How does a small protein grip a surface made mostly of loops? The site on this target, a dinitrogenase iron-molybdenum cofactor biosynthesis domain-containing protein from Desulfobacter, mixes aromatic rings, prolines and other nonpolar side chains with polar and charged groups. A binder has to fit that uneven surface and compensate for the water it displaces.

The target sequence: MKIAITTWGNRVSPVFDAAKTLLIADIENQSIHSKKYEVFEPHDIIALAALLNREKVKALVCGAISEPYATRLVENRIRMFAFVTGNAMDILNCLAMHHIIKPAFMMPGCTQLPEMPLP

The starting design, a helical minibinder of 66 residues: NNPVELFVAGLIDYSRDGKFDESELKELKKIVDDPDVKRFIEEARKSGYKRLARNLESFVEKIKAQ

A model of the two together, with the target as the first chain:
């Protein structure tokens, strides 16, 4: 299963709308098998959707996101976990081991998101 | 140098540390009244993240009190 994370240095990008880099990782058998970084432009949702589809990414993890961007991601069938914080590798390890994003990674003041259904 | 990115990163760091980093606080003071920051807070409220919006508003006041 492949997961994409918008990044800012070693952590989840604080804001999707200003992010410039995407970490794409392959998670299998409770471990991270591969990872790579791609440059992207958040305002070009069609190009982002094409990249995620080409890479066979199942879900996007990001920080804060404005409603216009969130709506466009949903319209392009991108599953996302928004308002996530923390070290990007810690989040990938959490997903690999537990198949969820633990509440400790949620941005302060956000409600706990339901478990991400992994097909 | 996106003002919203700096603002949100500042909130996350403050929530983790319980205190301001001085160099970060200096930058936060420059952008705390930026219209884009105010717009972001309103968008968070409209998106159903009312507690986050309240925390962001409180963070604005904490910055200004320094």
């Amino acid at each position: 299963m492949k997961i994409a994370i918008t990044t800012w240095g070693n952590r989840v990008s604080p804001v999707f709308d200003a992010a410039k880099t995407l970490l794409i990782a392959d998670i299998e058998n409770q471990s991270i098998h591969s990872k790579k970084y791609e440059v992207f432009e958040p305002h070009d949702i069609i190009a982002l959707a094409a990249l995620l589809n080409r890479e066979k990414v199942k879900a996007l993890v990001c920080g804060a996101i404005s409603e216009p961007y969130a709506t466009r991601l949903v319209e392009n069938r991108i599953r996302m976990f928004a308002f996530v914080t923390g070290n990007a590798m810690d989040i990938l390890n959490c997903l690999a081991m537990h198949h969820i994003i633990k509440p400790a990674f949620m941005m302060p003041g956000c409600t706990q998101l339901p478990e991400m259904p992994l097909p | 140098n996106n003002p919203v990115e700096l603002f949100v990163a500042g909130l996350i760091d403050y929530s983790r540390d319980g205190k301001f980093d001085e160099s970060e606080l200096k930058e936060l003071k420059k952008i705390v009244d930026d219209p884009d920051v105010k717009r972001f807070i309103e968008e968070a409220r409209k998106s159903g993240y009312k507690r986050l919006a309240r925390n962001l508003e409180s963070f604005v006041e904490k910055i200004k009190a320094q």

All structures and outcomes here are computed predictions, with no experiment to confirm them. Each mutant is compared with the parent sequence, meaning the best design up to that point.

Problem: In the binder's third helix, F40Y adds a hydroxyl to an aromatic ring. What does that do?

Solution: Predicted binding is reduced. Neither the starting design nor the mutant can be placed reliably on the target, so contacts cannot explain the loss. The position may prefer a wholly nonpolar ring, and F40 stays.

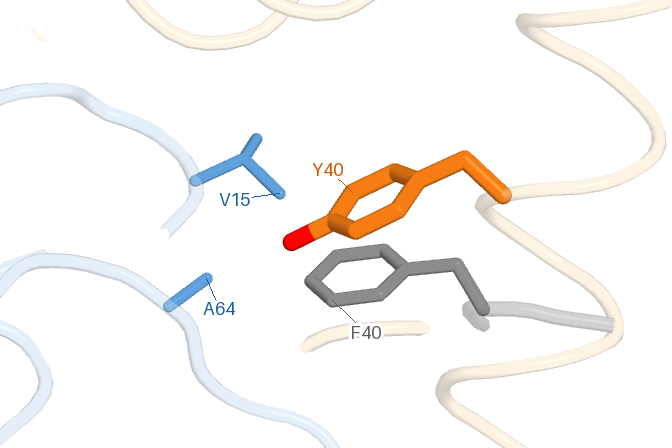
F40Y with target V15 and A64, showing the old side chain in gray, the new one in orange and target residues in blue. These views use one predicted model apiece and draw its polar contacts as dashes; the discussion ignores those that don't recur across predictions.

Problem: What happens when R51D reverses a charge in the binder's fourth helix?

Solution: Predicted binding is essentially unchanged, and the binder's placement remains uncertain. The sign of this charge seems to matter little in this background. The parent sequence keeps R51.

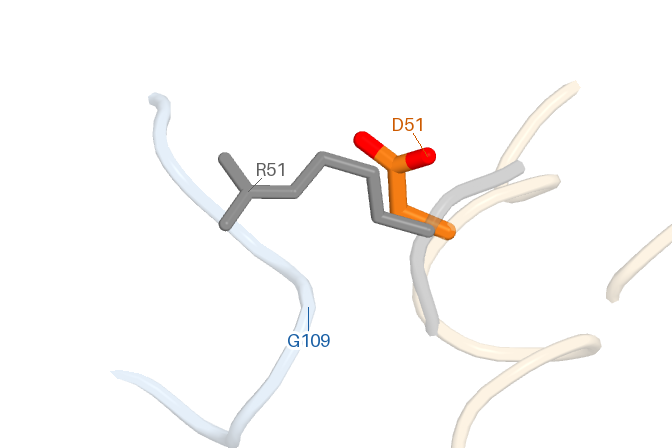
R51D with target G109.

Problem: V8S puts a small polar side chain into the binder's first helix. How does the mutant fare?

Solution: The replacement is predicted to be harmful and is dropped. Serine gives up valine's branched hydrocarbon surface, a plausible cost, though neither complex is certain enough to show it.

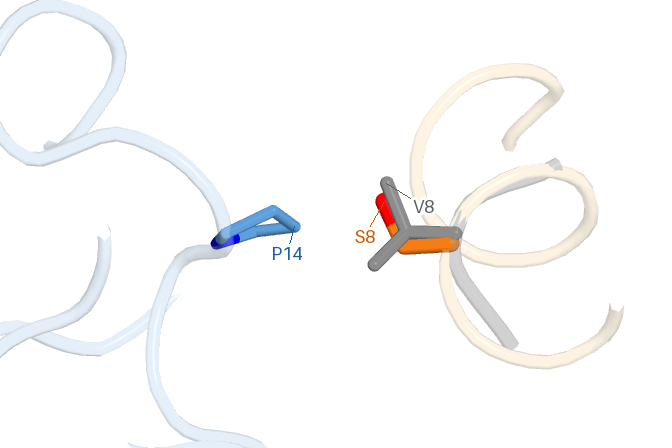
V8S with target P14, the old binder laid onto the new pose.

Problem: What follows from removing a side chain altogether, with N55G in the binder's fourth helix?

Solution: This is expected to reduce affinity. There are no dependable contacts to compare, but glycine makes a backbone more flexible and may weaken the helix.

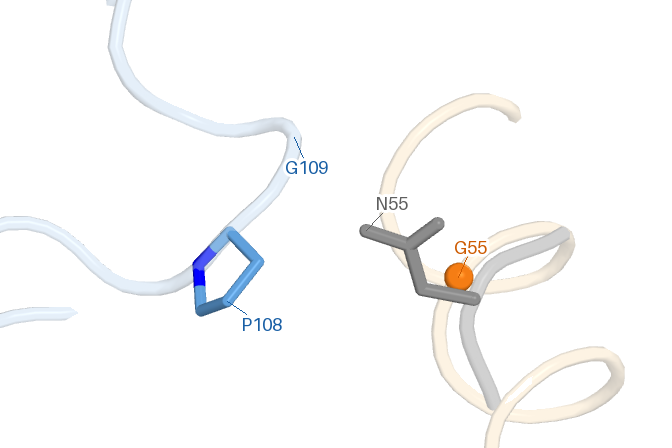
N55G with target P108 and G109.

Problem: And if the same binder position takes a large ring, with N55Y?

Solution: Predicted binding falls here too, again without a trustworthy placement. Since both glycine and tyrosine lose ground, a modest polar side chain may suit the position, and N55 remains.

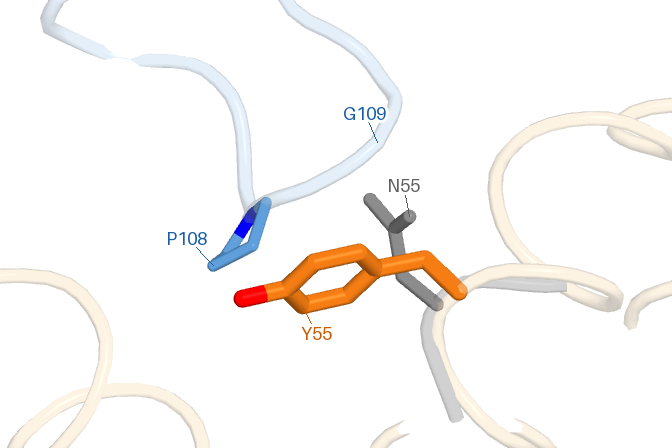
N55Y with target P108 and G109, the old binder laid onto the new pose.

Problem: A9F enlarges a methyl group to an aromatic side chain in the binder's first helix. What is the effect?

Solution: It is predicted to diminish binding, so alanine stays. The ring may need more room than is available, although the docking is too uncertain to identify a clash.

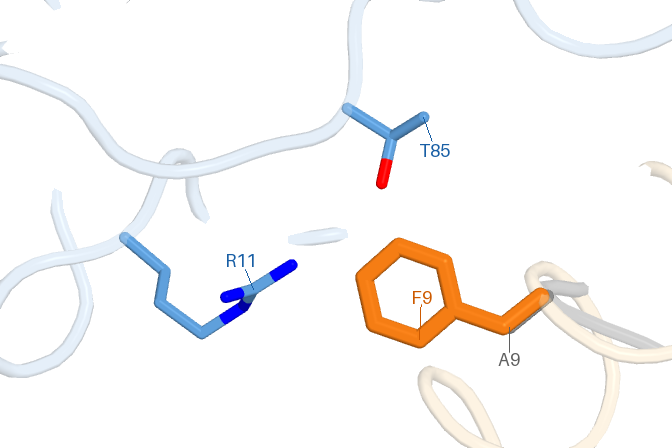
A9F with target R11 and T85, the old binder laid onto the new pose.

Problem: In the binder's fourth helix, L52N trades a hydrocarbon for an amide. Does it matter?

Solution: Yes, affinity is expected to fall, and L52 is retained. Asparagine is more polar than leucine and less suited to a helix. With neither complex well defined, either property could be responsible.

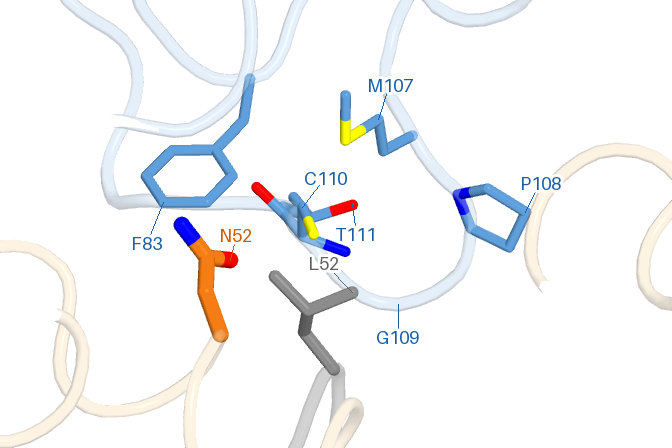
L52N with target F83 and the stretch from M107 to T111.

Problem: What does shortening a side chain in the binder's first helix, with I12A, do?

Solution: Predicted binding is reduced, and I12 stays. Alanine is comfortable in helices, so lost nonpolar bulk is the likelier cause, though no reliable contacts confirm it.

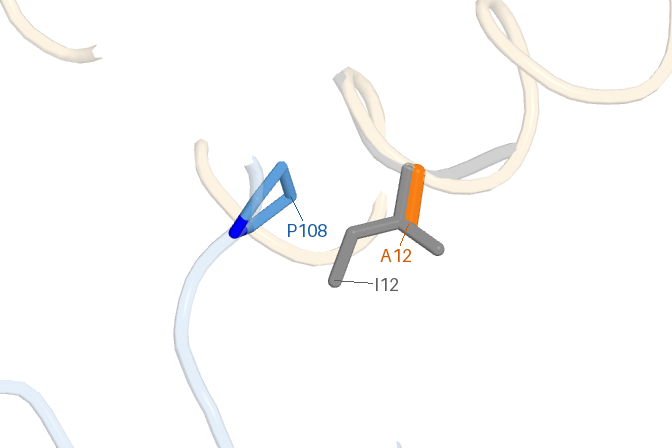
I12A with target P108, the old binder laid onto the new pose.

Problem: F40V puts a smaller, branched hydrocarbon into the binder's third helix. How does it compare with the ring?

Solution: Valine is predicted to be harmful and is set aside. The placement is still unresolved, but together with F40Y the result suggests that this position benefits from being both large and nonpolar.

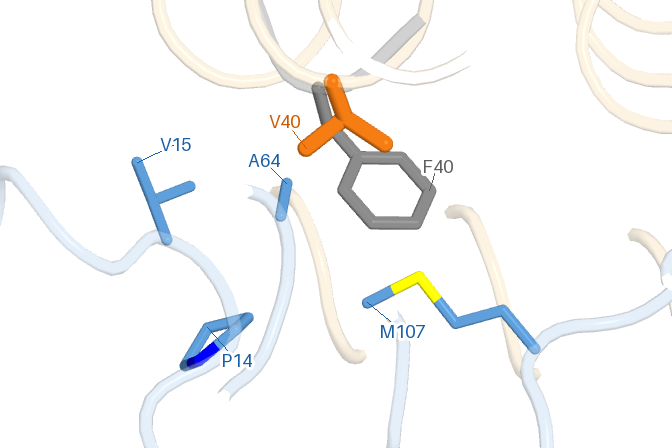
F40V with target P14, V15, A64 and M107, the old binder laid onto the new pose.

Problem: E5Q turns a carboxylate into an amide in the binder's first helix. What comes of it?

Solution: Predicted binding is greatly improved, and the binder now has a well-defined position on the target. Its Q5 rests against target W8, P14 and A18, and forms hydrogen bonds with target S13 and the backbone of V15. Glutamine is nearly the same size as glutamate, but it is neutral and can donate hydrogen bonds as well as accept them. It probably satisfies the loop's polar groups without forcing a charge among nonpolar neighbors. This mutant becomes the parent sequence.

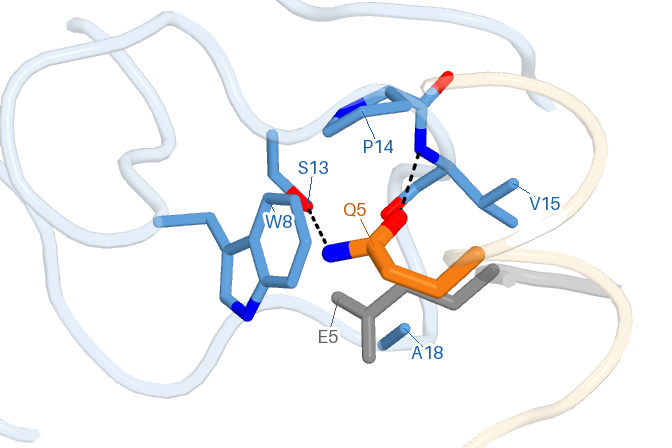
E5Q with target W8, S13, P14, V15 and A18.

Problem: What does extra hydrocarbon in the binder's third helix, from A44L, do?

Solution: Predicted binding is about the same. Alanine has no consistent contact with the target, whereas leucine reaches target F83. Elsewhere, binder V4, Q5 and F40 gain contact with target V15, while binder Q5 and I12 lose it with target P14. These shifts may cancel, and the replacement is not carried forward.

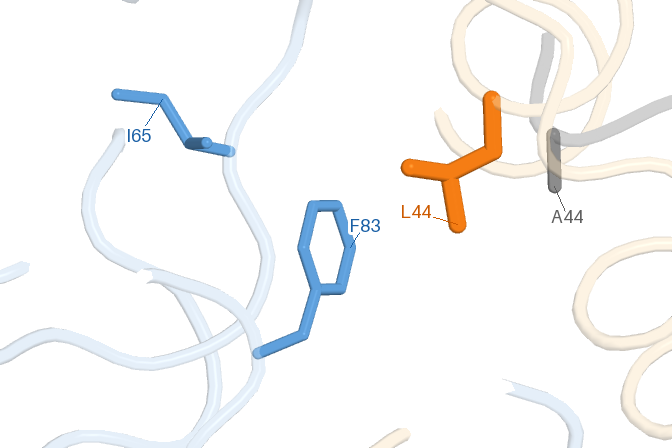
A44L with target I65 and F83.

Problem: S15A removes a hydroxyl from the binder's first helix. How does the design respond?

Solution: The replacement is predicted to be harmless, with no real gain. Alanine lies against target P108 just as serine does, so the hydroxyl appears dispensable. Binder I12 loses contact with target P14 at no evident cost. The parent sequence keeps serine.

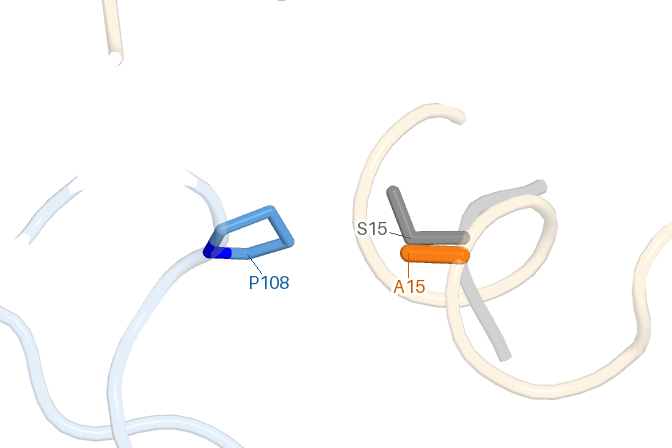
S15A with target P108.

Problem: What if Q5Y exchanges the amide in the binder's first helix for a phenol?

Solution: This is expected to reduce affinity sharply. Glutamine fits among target W8, P14 and A18 while bonding to target S13 and V15, but the tyrosine mutant can no longer be docked with confidence. A bulky, rigid ring presumably cannot reproduce the amide's geometry. Q5 stays.

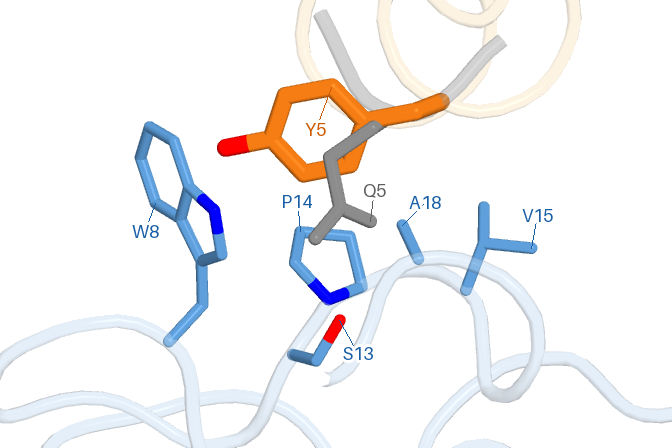
Q5Y with target W8, S13, P14, V15 and A18.

Problem: D13S swaps an acid for a small neutral side chain in the binder's first helix. What is the result?

Solution: Predicted binding drops steeply. Binder D13 forms a salt bridge with target R11, and serine makes no lasting target contact. Binder I12 also loses its contact with target P14. Binder V4 gains target V15, and binder R16 no longer sits near the like charge of target R11, but these changes do not compensate. The lost salt bridge is the likeliest cause, and D13 is kept.

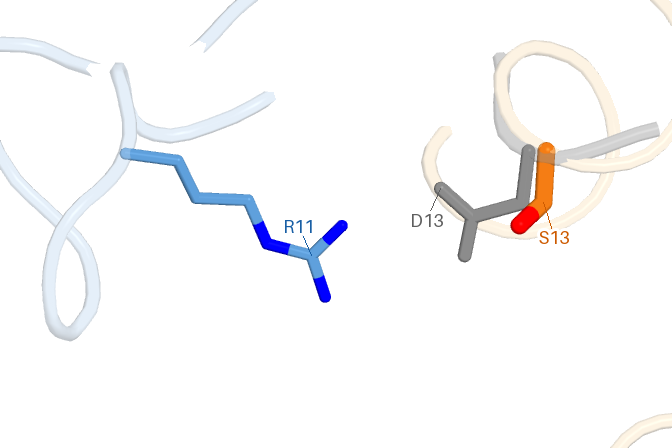
D13S with target R11.

Problem: In a binder loop, Y49N replaces a ring with a short amide. What does that change?

Solution: Predicted binding is effectively unchanged. Tyrosine leans on target F83, which asparagine only grazes. Meanwhile binder V4, Q5 and F40 pick up target V15, binder Q5 and I12 release target P14, and binder R16 is no longer close to target R11. Either the ring contributes little or these adjustments offset its loss. Y49 remains.

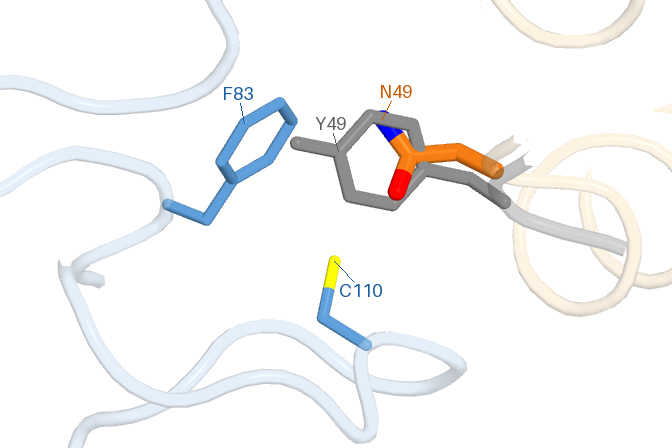
Y49N with target F83 and C110.

Problem: L11Y brings a phenol into the binder's first helix. How does this mutant fare?

Solution: It is predicted to boost binding strongly. Leucine makes no persistent contact with the target, whereas tyrosine lies against target P108 and hydrogen bonds to that residue's backbone. Aromatic rings pair well with proline, and the hydroxyl can donate to a backbone carbonyl, so tyrosine probably anchors the helix to another target loop. The parent sequence now carries E5Q and L11Y.

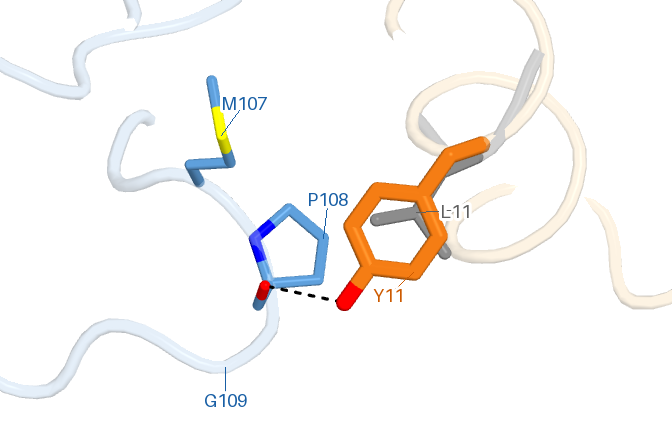
L11Y with target M107, P108 and G109.

Problem: With binder Y11 in place, what happens when Q5E returns the acid to the first helix?

Solution: Predicted binding is reduced. Glutamate still touches target A18, but loses glutamine's packing with target W8 and P14 and its hydrogen bonds to target S13 and V15. This supports the inference that the site favors a neutral amide, and Q5 is retained.

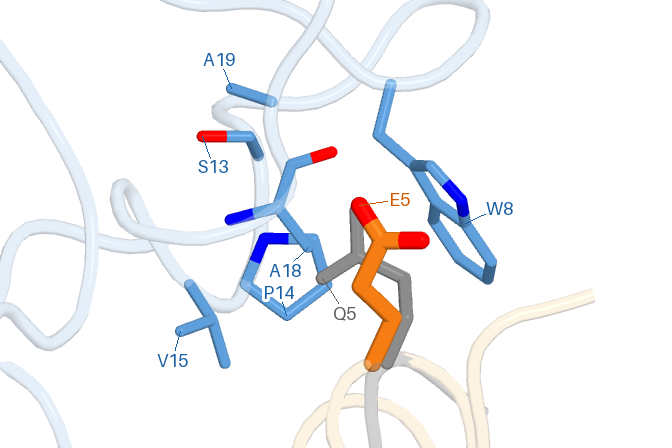
Q5E with target W8, S13, P14, V15, A18 and A19.

Problem: Y11M puts a flexible, sulfur-containing chain into the binder's first helix. What follows?

Solution: The replacement is predicted to be very harmful. Methionine still meets target P108 but lacks the hydrogen bond to its backbone, and a new contact between binder V4 and target V15 does not make up the difference. Leucine and methionine both fall far short of tyrosine, which points to its hydroxyl, its ring or both. The parent sequence keeps Y11.

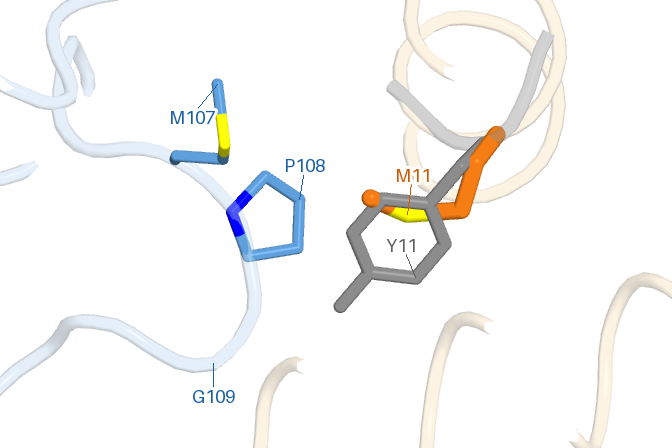
Y11M with target M107, P108 and G109.

The best design overall carries E5Q and L11Y, with a confidently modelled interface and far better predicted binding than the start.

Its sequence: NNPVQLFVAGYIDYSRDGKFDESELKELKKIVDDPDVKRFIEEARKSGYKRLARNLESFVEKIKAQ

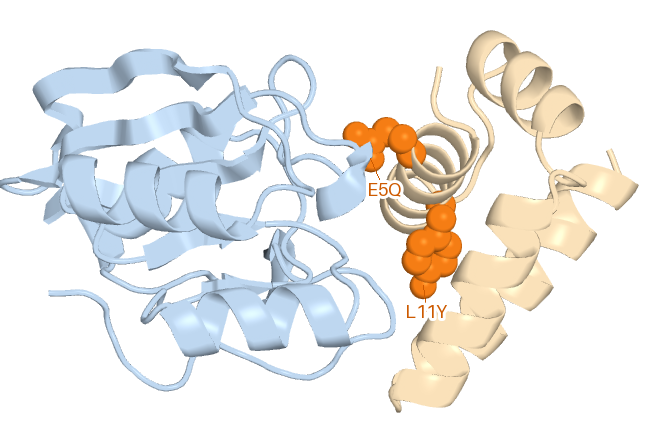
The whole final complex, with the target in pale blue, the binder in pale orange and the side chains from E5Q and L11Y as orange spheres.

What, then, does this target want from a binder? The predictions favor a helix that presents three particular side chains. At binder position 5 they favor glutamine, whose amide fits beside target W8, P14 and A18 and bonds to target S13 and the V15 backbone. At position 11 they favor tyrosine, which both covers target P108 and bonds to its backbone. At position 13 they favor aspartate, paired with target R11.

Nonpolar packing surrounds these anchors in the final model. Binder V8 meets target P14, V15 and M107, binder I12 meets target P14 and T85, binder F40 meets target A64, and binder L52 meets target F83, M107 and C110. The small binder A9 lies against target W8. The predictions favor keeping all of these, although their replacements are assessed only in a design of uncertain placement. Binder positions 15, 44, 49 and 51 each tolerate the one replacement tried, and extra contact with target F83 from position 44 brings no predicted gain.

On the binder, the predictions argue against an acid or a bulky ring at position 5, leucine or methionine at 11, and loss of the charge at 13. They also disfavor smaller or more polar side chains at 8, 12, 40 and 52, a large ring at 9, and glycine or tyrosine at 55.